Researcher: The target is the HicB-like antitoxin of toxin-antitoxin system domain-containing protein from the Patescibacteria group.

Target sequence: MELNLSYSLPVTIFKEGDAFVAYSPALDLSTAGLSEQDAKRMFEEATQLFFEELAEMGTTESVLTDLGWEKEAGVFQPPMVVQQSMMQVRV

Starting nanobody, numbered sequentially: EVQLVESGGGLVQAGGSLGLSCSASGLKGRLWFMGWYRQAPGKQREFVARIDIRGRTSYADTVKGRFTISRDNAKNTVYLQMNSLKPEDTAVYYCSSQERYYGMYWGQGTLVTVSS

Backbone model:
Amino acid sequence: MELNLSYSLPVTIFKEGDAFVAYSPALDLSTAGLSEQDAKRMFEEATQLFFEELAEMGTTESVLTDLGWEKEAGVFQPPMVVQQSMMQVRV
Amino acid sequence: EVQLVESGGGLVQAGGSLGLSCSASGLKGRLWFMGWYRQAPGKQREFVARIDIRGRTSYADTVKGRFTISRDNAKNTVYLQMNSLKPEDTAVYYCSSQERYYGMYWGQGTLVTVSS
Repeated sequence: MELNLSYSLPVTIFKEGDAFVAYSPALDLSTAGLSEQDAKRMFEEATQLFFEELAEMGTTESVLTDLGWEKEAGVFQPPMVVQQSMMQVRV
Repeated sequence: EVQLVESGGGLVQAGGSLGLSCSASGLKGRLWFMGWYRQAPGKQREFVARIDIRGRTSYADTVKGRFTISRDNAKNTVYLQMNSLKPEDTAVYYCSSQERYYGMYWGQGTLVTVSS
């Protein structure tokens, strides 16, 4: 299999109105819940569905490559997180 | 635009059973999740049950063993069978759904009242 059993992926949780939204740029995938814990659990479930769909459709390589994943020794690795920060921007 | 329509709410005695259903229309893609939340008077809306497109389920601890969620993917319909109902289950029950990408949708709610 060209995938590991598990990955550690970056997830940012936003509060959006009364909802919490979990997002990962590694998958371009988001989910929502009414608590931080609910949003995290939904994100874990959605990630499982994401990879199941890739396998079912036969699109693992094309989709992950478009998301910036690279094969290393025959196994896909997610994009490396180098830095996370809050930036002041002018509008 | 995704629209959710609930049905099945009403008045029931403690220890009784009630079935809710919710149909989705206006879909642009597959609904990865369908579920139920509830809001009692003076309380925040809380999670009750969720079912994913492959049939895996998740329940709040307060309803495990008493409530059963199921879905019919061909009809885009989710069901909540509520057994052994208690007065604390009294609430407005909201159907929810999420597509592959973020898009949490809500129904208008259906009132369930459990009398002692």

Modeller: All structures and binding effects here are computed predictions, not measurements.

Researcher: The binder's Arg54, in CDR2, lies against target Leu49 and Glu52 and forms salt bridges with Glu52 and Glu56. Does R54T reduce affinity?

Modeller: Yes, it reduces predicted affinity, and the binder has no reliable placement. Threonine is short and uncharged, so it probably cannot hold those helical glutamates.

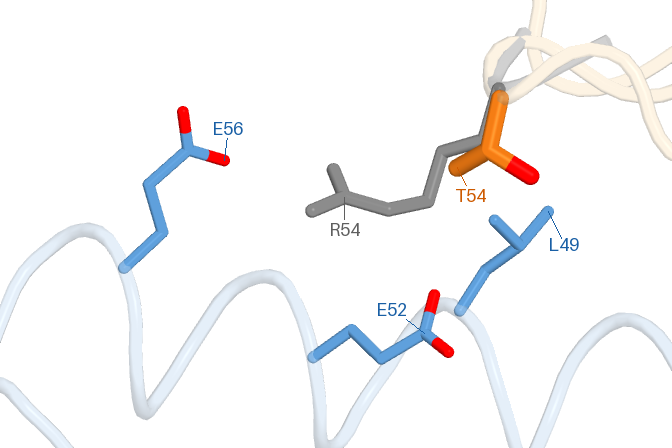
R54T beside target Leu49, Glu52 and Glu56, with the old side chain gray, the new one orange and target residues blue. These views use one predicted model apiece and draw its polar contacts as dashes; only those that persist from model to model count as bonds in the text.

Researcher: R54S puts serine in place of that glutamate-binding arginine. Would you keep the variant or drop it?

Modeller: Drop it; predicted binding suffers, and the pose is uncertain. Serine likewise lacks the reach and charge this acidic patch seems to need.

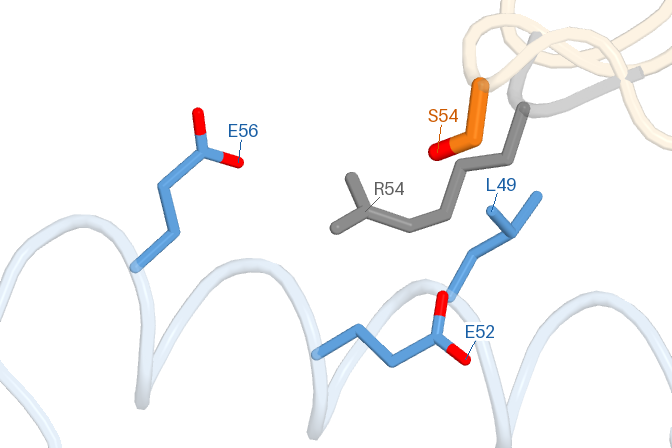
R54S with target Leu49, Glu52 and Glu56.

Researcher: The binder's Phe33, in CDR1, rests on target Met42, Glu45, Ala46 and Leu49. How is binding affected by F33Y?

Modeller: Very negatively, in the prediction, with no dependable pose. The ring probably fits this helical surface closely, leaving little room for a polar hydroxyl.

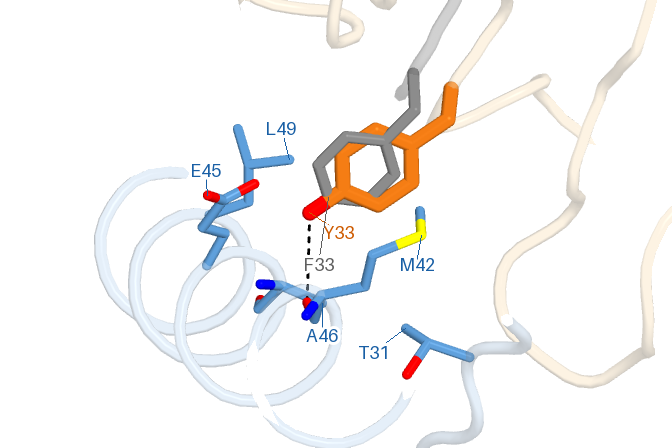
F33Y with target Thr31, Met42, Glu45, Ala46 and Leu49.

Researcher: Asp52 in the binder's CDR2 touches target Leu49. Might D52L make this a weaker binder?

Modeller: Yes, a much weaker one is predicted, and its placement is unclear. Leucine looks a natural partner for leucine, but a small polar residue may be needed to shape this loop.

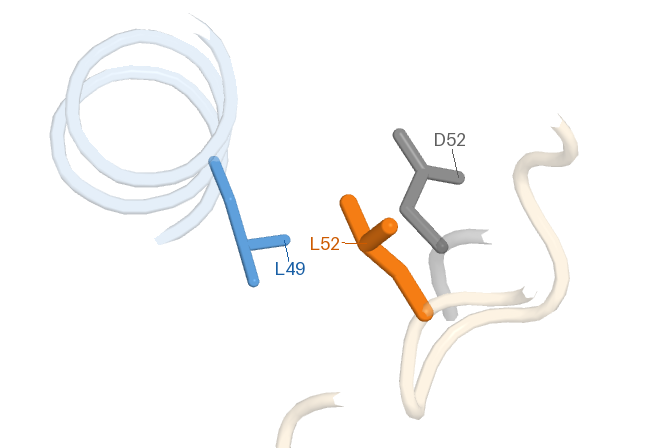
D52L with target Leu49.

Researcher: Tyr102 in the binder's CDR3 contacts target Val21 and Ala32, and its backbone hydrogen-bonds to Ser30. In which direction does Y102T push binding?

Modeller: Nowhere much; predicted binding stays put. Threonine makes no lasting target contact, so the tyrosine's interactions appear dispensable.

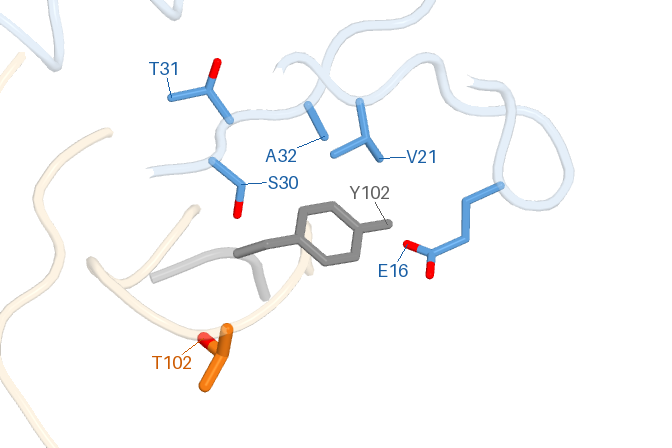
Y102T with target Glu16, Val21, Ser30, Thr31 and Ala32.

Researcher: Characterise the effect of R54Y, which replaces the binder's arginine facing target Glu52 and Glu56.

Modeller: Unfavourable: modelled binding suffers, and no clear pose emerges. With threonine, serine and now bulky tyrosine all falling short, positive charge is the likely missing ingredient.

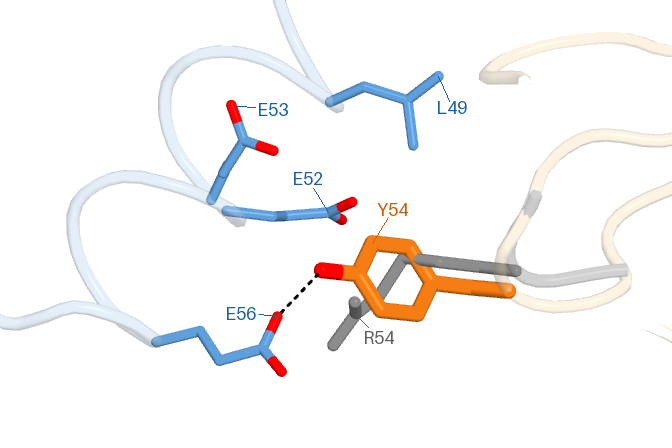
R54Y with target Leu49, Glu52, Glu53 and Glu56.

Researcher: The binder's Trp32, in CDR1, covers target Leu29, Ala46, Leu49 and Phe50. Does W32G reduce affinity?

Modeller: Yes, predicted affinity falls sharply, and the complex cannot be placed with confidence. Glycine presumably leaves that hydrophobic patch uncovered and may loosen the loop.

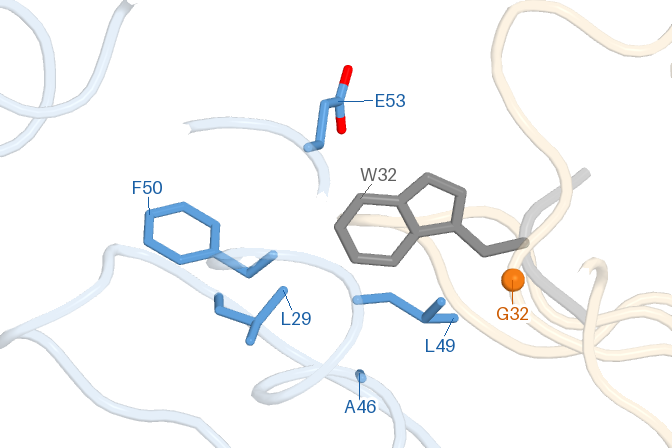
W32G with target Leu29, Ala46, Leu49, Phe50 and Glu53.

Researcher: Ser58 in the binder's CDR2 only grazes target Glu45. Would you keep S58Y or drop it?

Modeller: Either way; computed binding hardly shifts. Tyrosine leans on Glu45, and binder Tyr37 gains packing against target Asp38, but resting on charged surface residues probably earns little. The baseline stays.

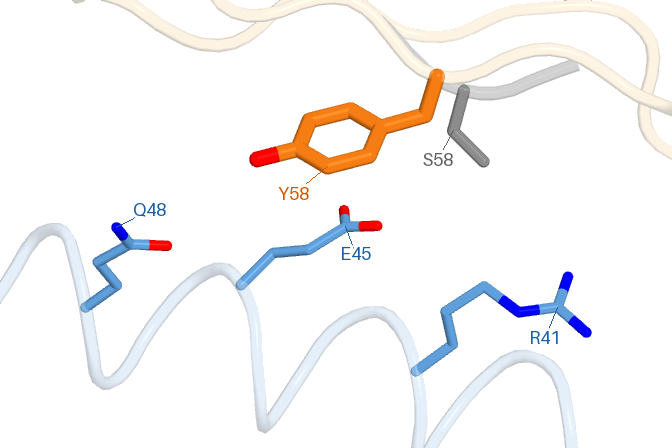
S58Y with target Arg41, Glu45 and Gln48.

Researcher: Tyr101 in the binder's CDR3 just brushes target Asp28 and Ser30. How is binding affected by Y101N?

Modeller: Positively, by the prediction, and this becomes the baseline. Asparagine hydrogen-bonds to the backbone of both strand residues, while binder Gln98 loses contact with target Met42. The gain may come from those bonds or from removing a bulky, poorly engaged ring.

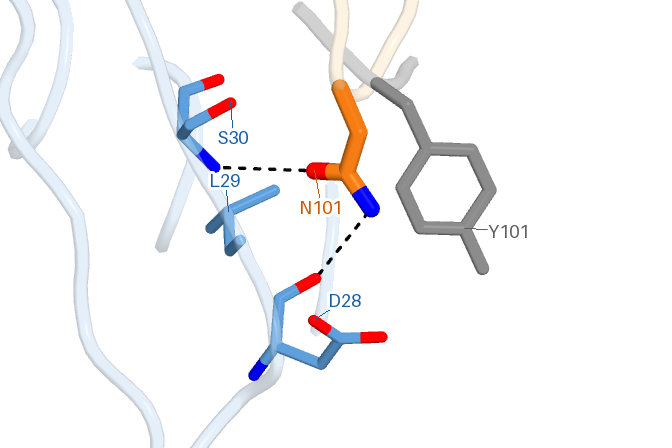
Y101N with target Asp28, Leu29 and Ser30.

Researcher: The binder's Met104, in CDR3, now sits on target Ala32 and Gly33. Might M104V weaken binding?

Modeller: Not weaker, just about equivalent in the model. The shorter valine scarcely reaches Ala32, while binder Gln98 regains target Met42, perhaps compensating. Methionine stays.

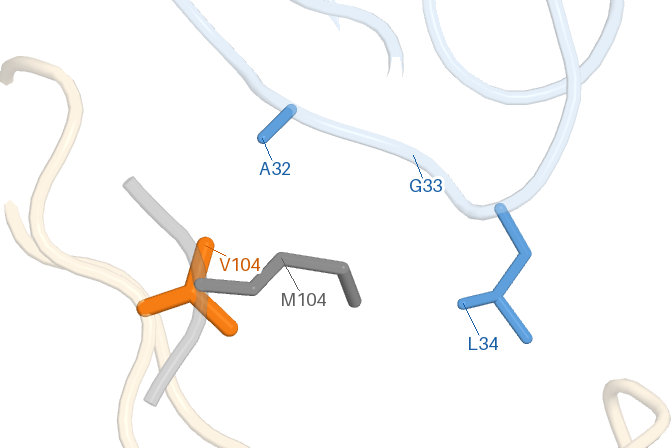
M104V with target Ala32, Gly33 and Leu34.

Researcher: N101G removes the binder side chain bonded to the backbone of target Asp28 and Ser30. Which way does it push binding?

Modeller: Predicted binding stays about where it is. Glycine only skims Ser30, and binder Arg100 leaves target Phe50. Losing the hydrogen bonds costs so little that the earlier gain may owe more to removing tyrosine. Asn101 remains.

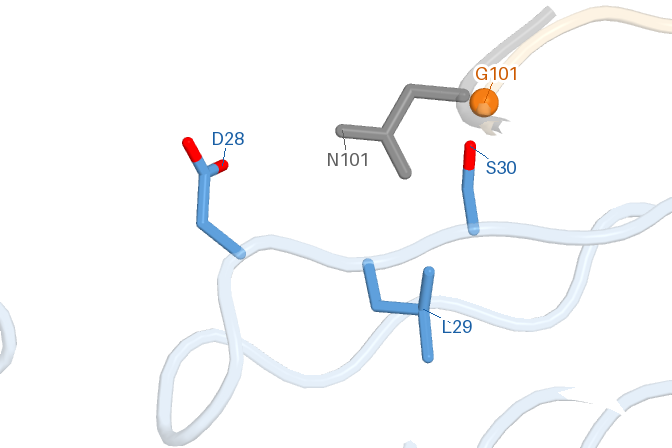
N101G with target Asp28, Leu29 and Ser30.

Researcher: Arg100 in the binder's CDR3 initially paired with target Glu53, but in this baseline lies against Phe50. Characterise the effect of R100V.

Modeller: Neutral: predicted binding is essentially unaltered. Valine takes over target Leu29 from binder Trp32. The binder's Gln98 also meets target Thr31, and Asn101 adds hydrogen bonds to target Ser30. Arginine seems unnecessary, but the rearrangement brings no net benefit and is not retained.

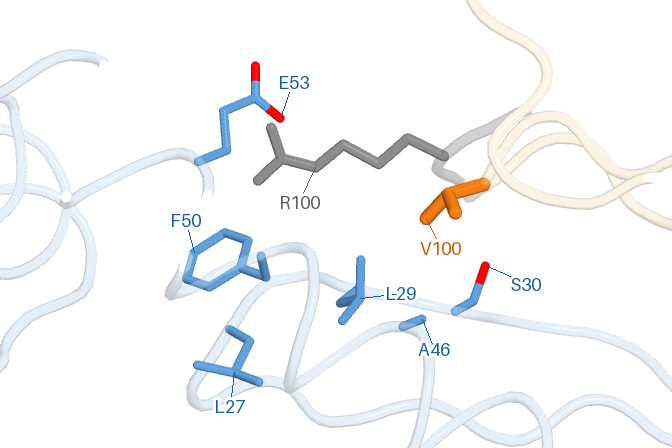
R100V with target Leu27, Leu29, Ser30, Ala46, Phe50 and Glu53.

Researcher: Does R100P, replacing that same arginine next to target Phe50, reduce affinity?

Modeller: No, it raises predicted affinity, and joins Y101N in the baseline. Proline also takes target Leu29 from Trp32. Elsewhere, binder Arg54 gains a salt bridge to target Glu53, Ser58 hydrogen-bonds to Glu45, and Gln98 returns to Met42. Since valine reaches Leu29 too, proline's advantage may lie in stiffening CDR3 in a suitable shape.

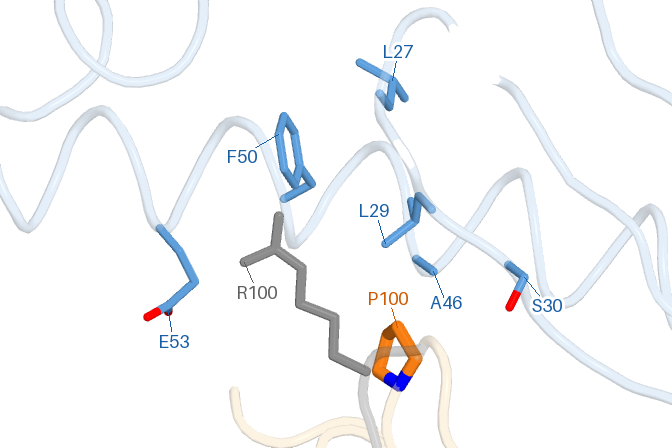
R100P with target Leu27, Leu29, Ser30, Ala46, Phe50 and Glu53.

Researcher: The binder's Arg30, in CDR1, forms a salt bridge with target Glu53 in this baseline. Keep R30N or drop it?

Modeller: Either way; predicted binding barely moves, so Arg30 stays. Asparagine has no persistent target contact. The bridge may matter little because binder Arg54 also serves Glu53.

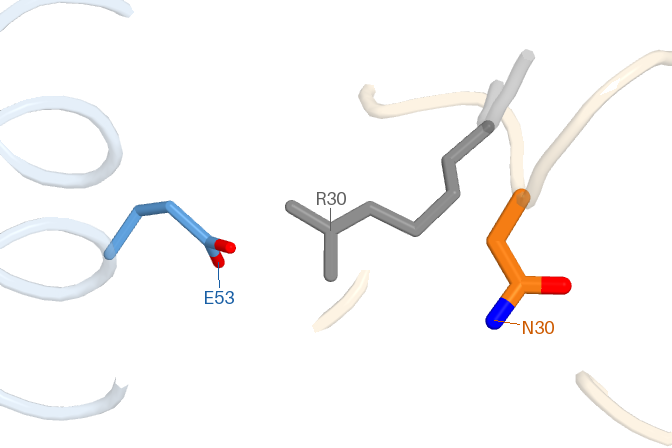
R30N with target Glu53.

Researcher: How is binding affected by D52N, at the binder's aspartate touching target Leu49?

Modeller: It isn't, really, in the prediction. Asparagine keeps that contact, though binder Arg54 loses its bridge to target Glu53. Set beside leucine, this suggests that shape and polarity matter here more than charge. The baseline is unchanged.

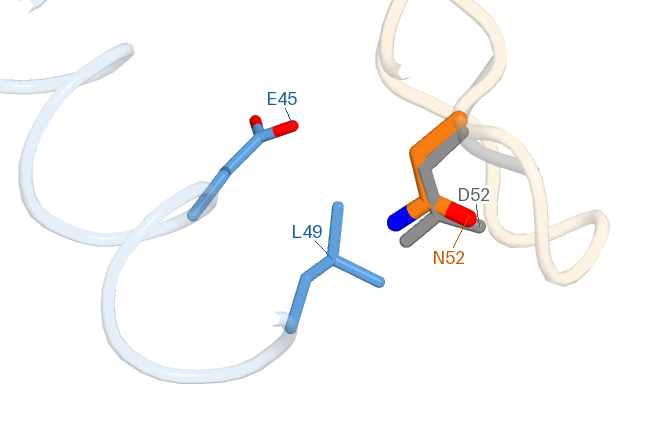
D52N with target Glu45 and Leu49.

Researcher: The binder's Pro100 nestles against target Leu29. Might P100L make a weaker binder?

Modeller: Yes, a weaker one is expected. Leucine still meets Leu29, so the contacts don't explain the loss. It gives up proline's rigidity and, being larger than valine, may fit less comfortably.

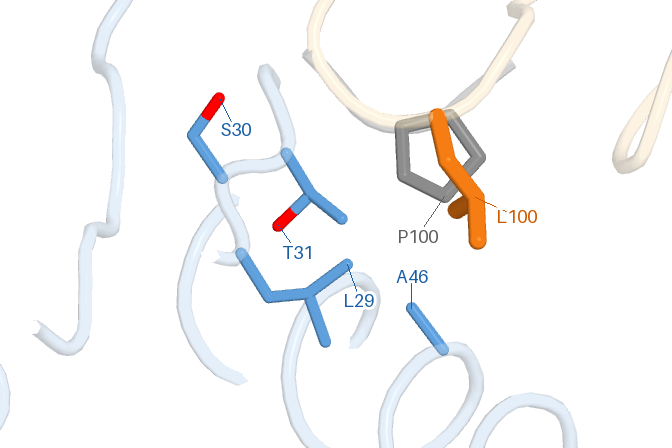
P100L with target Leu29, Ser30, Thr31 and Ala46.

Researcher: Arg56 in the binder's CDR2 lies along target Gln48 and makes a salt bridge with Glu52. In which direction does R56H push binding?

Modeller: Downward, as modelled. Histidine hardly reaches Glu52, and binder Phe33 loses target Leu49. Shorter and mostly neutral, histidine is probably a poor partner for the glutamate.

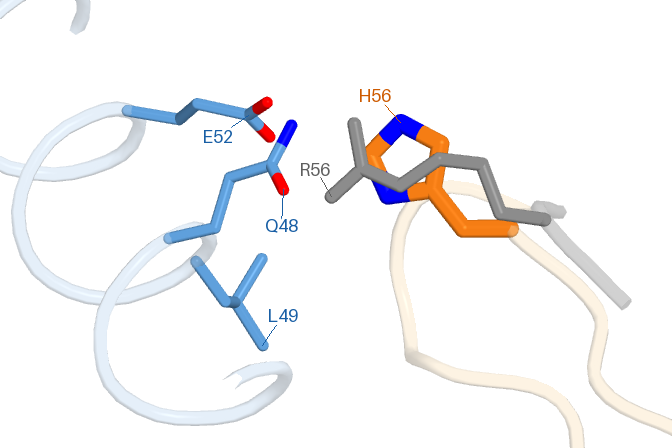
R56H with target Gln48, Leu49 and Glu52.

Researcher: Characterise the effect of F33L, replacing the binder's ring over target Met42, Glu45, Ala46 and Leu49.

Modeller: Unfavourable: predicted binding suffers, though less severely than with tyrosine. Leucine retains only Met42. Binder Pro100 gains target Thr31, while Met104 loses Gly33. The site seems to need a broad, flat, wholly nonpolar side chain.

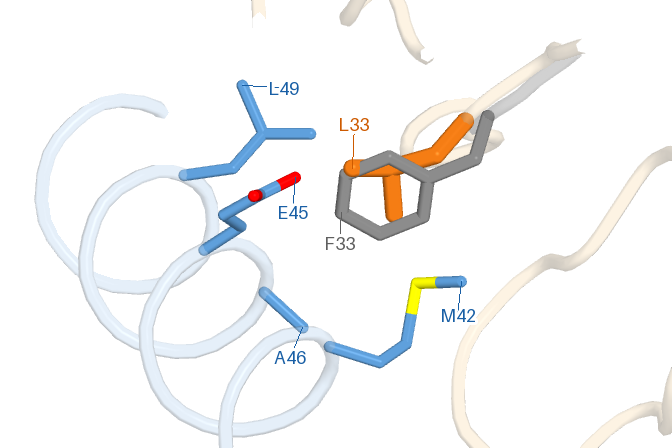
F33L with target Met42, Glu45, Ala46 and Leu49.

Researcher: Does R30V, removing the binder's CDR1 salt bridge to target Glu53, reduce affinity?

Modeller: No, it leaves predicted affinity roughly as is, and the baseline stands. Like asparagine, valine makes no stable target contact, again suggesting that this bridge is expendable.

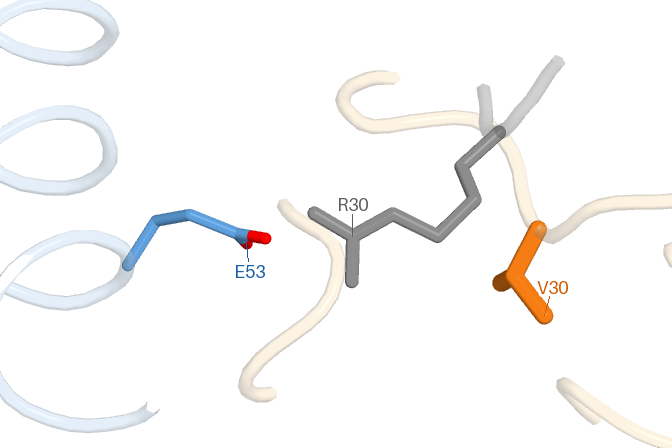
R30V with target Glu53.

Researcher: Which design comes out best overall?

Modeller: The one carrying Y101N and R100P. It is predicted to bind far better than the start, with moderate confidence in its interface.

Final sequence: EVQLVESGGGLVQAGGSLGLSCSASGLKGRLWFMGWYRQAPGKQREFVARIDIRGRTSYADTVKGRFTISRDNAKNTVYLQMNSLKPEDTAVYYCSSQEPNYGMYWGQGTLVTVSS

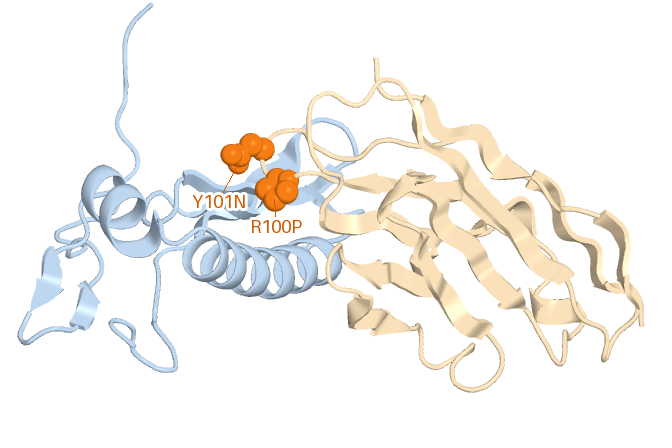
The final complex, with the target pale blue, the binder pale orange and the substituted side chains as orange spheres.

Researcher: What does this target want from a binder?

Modeller: The predictions favour aromatic cover for its hydrophobic helical surface: binder Trp32 against target Leu49 and Phe50, and Phe33 across Met42, Ala46 and Leu49. They also favour long, positive side chains at binder positions 54 and 56, facing the acidic patch of target Glu52, Glu53 and Glu56. Binder position 52 suits aspartate or asparagine.

Along the target's strand, they favour compact CDR3 residues: proline at 100 against Leu29, and asparagine at 101 beside Asp28 and Ser30, where glycine does about as well. Binder positions 30, 58, 102 and 104 tolerate the substitutions tried. Binder Arg50 pairs with target Asp38 and Glu45, and framework residues contact target Leu34, but their importance is untested.

The predictions argue against shrinking the binder's aromatics at 32 and 33, adding a hydroxyl at 33, removing the charge at 54 or 56, and placing leucine at 52 or 100.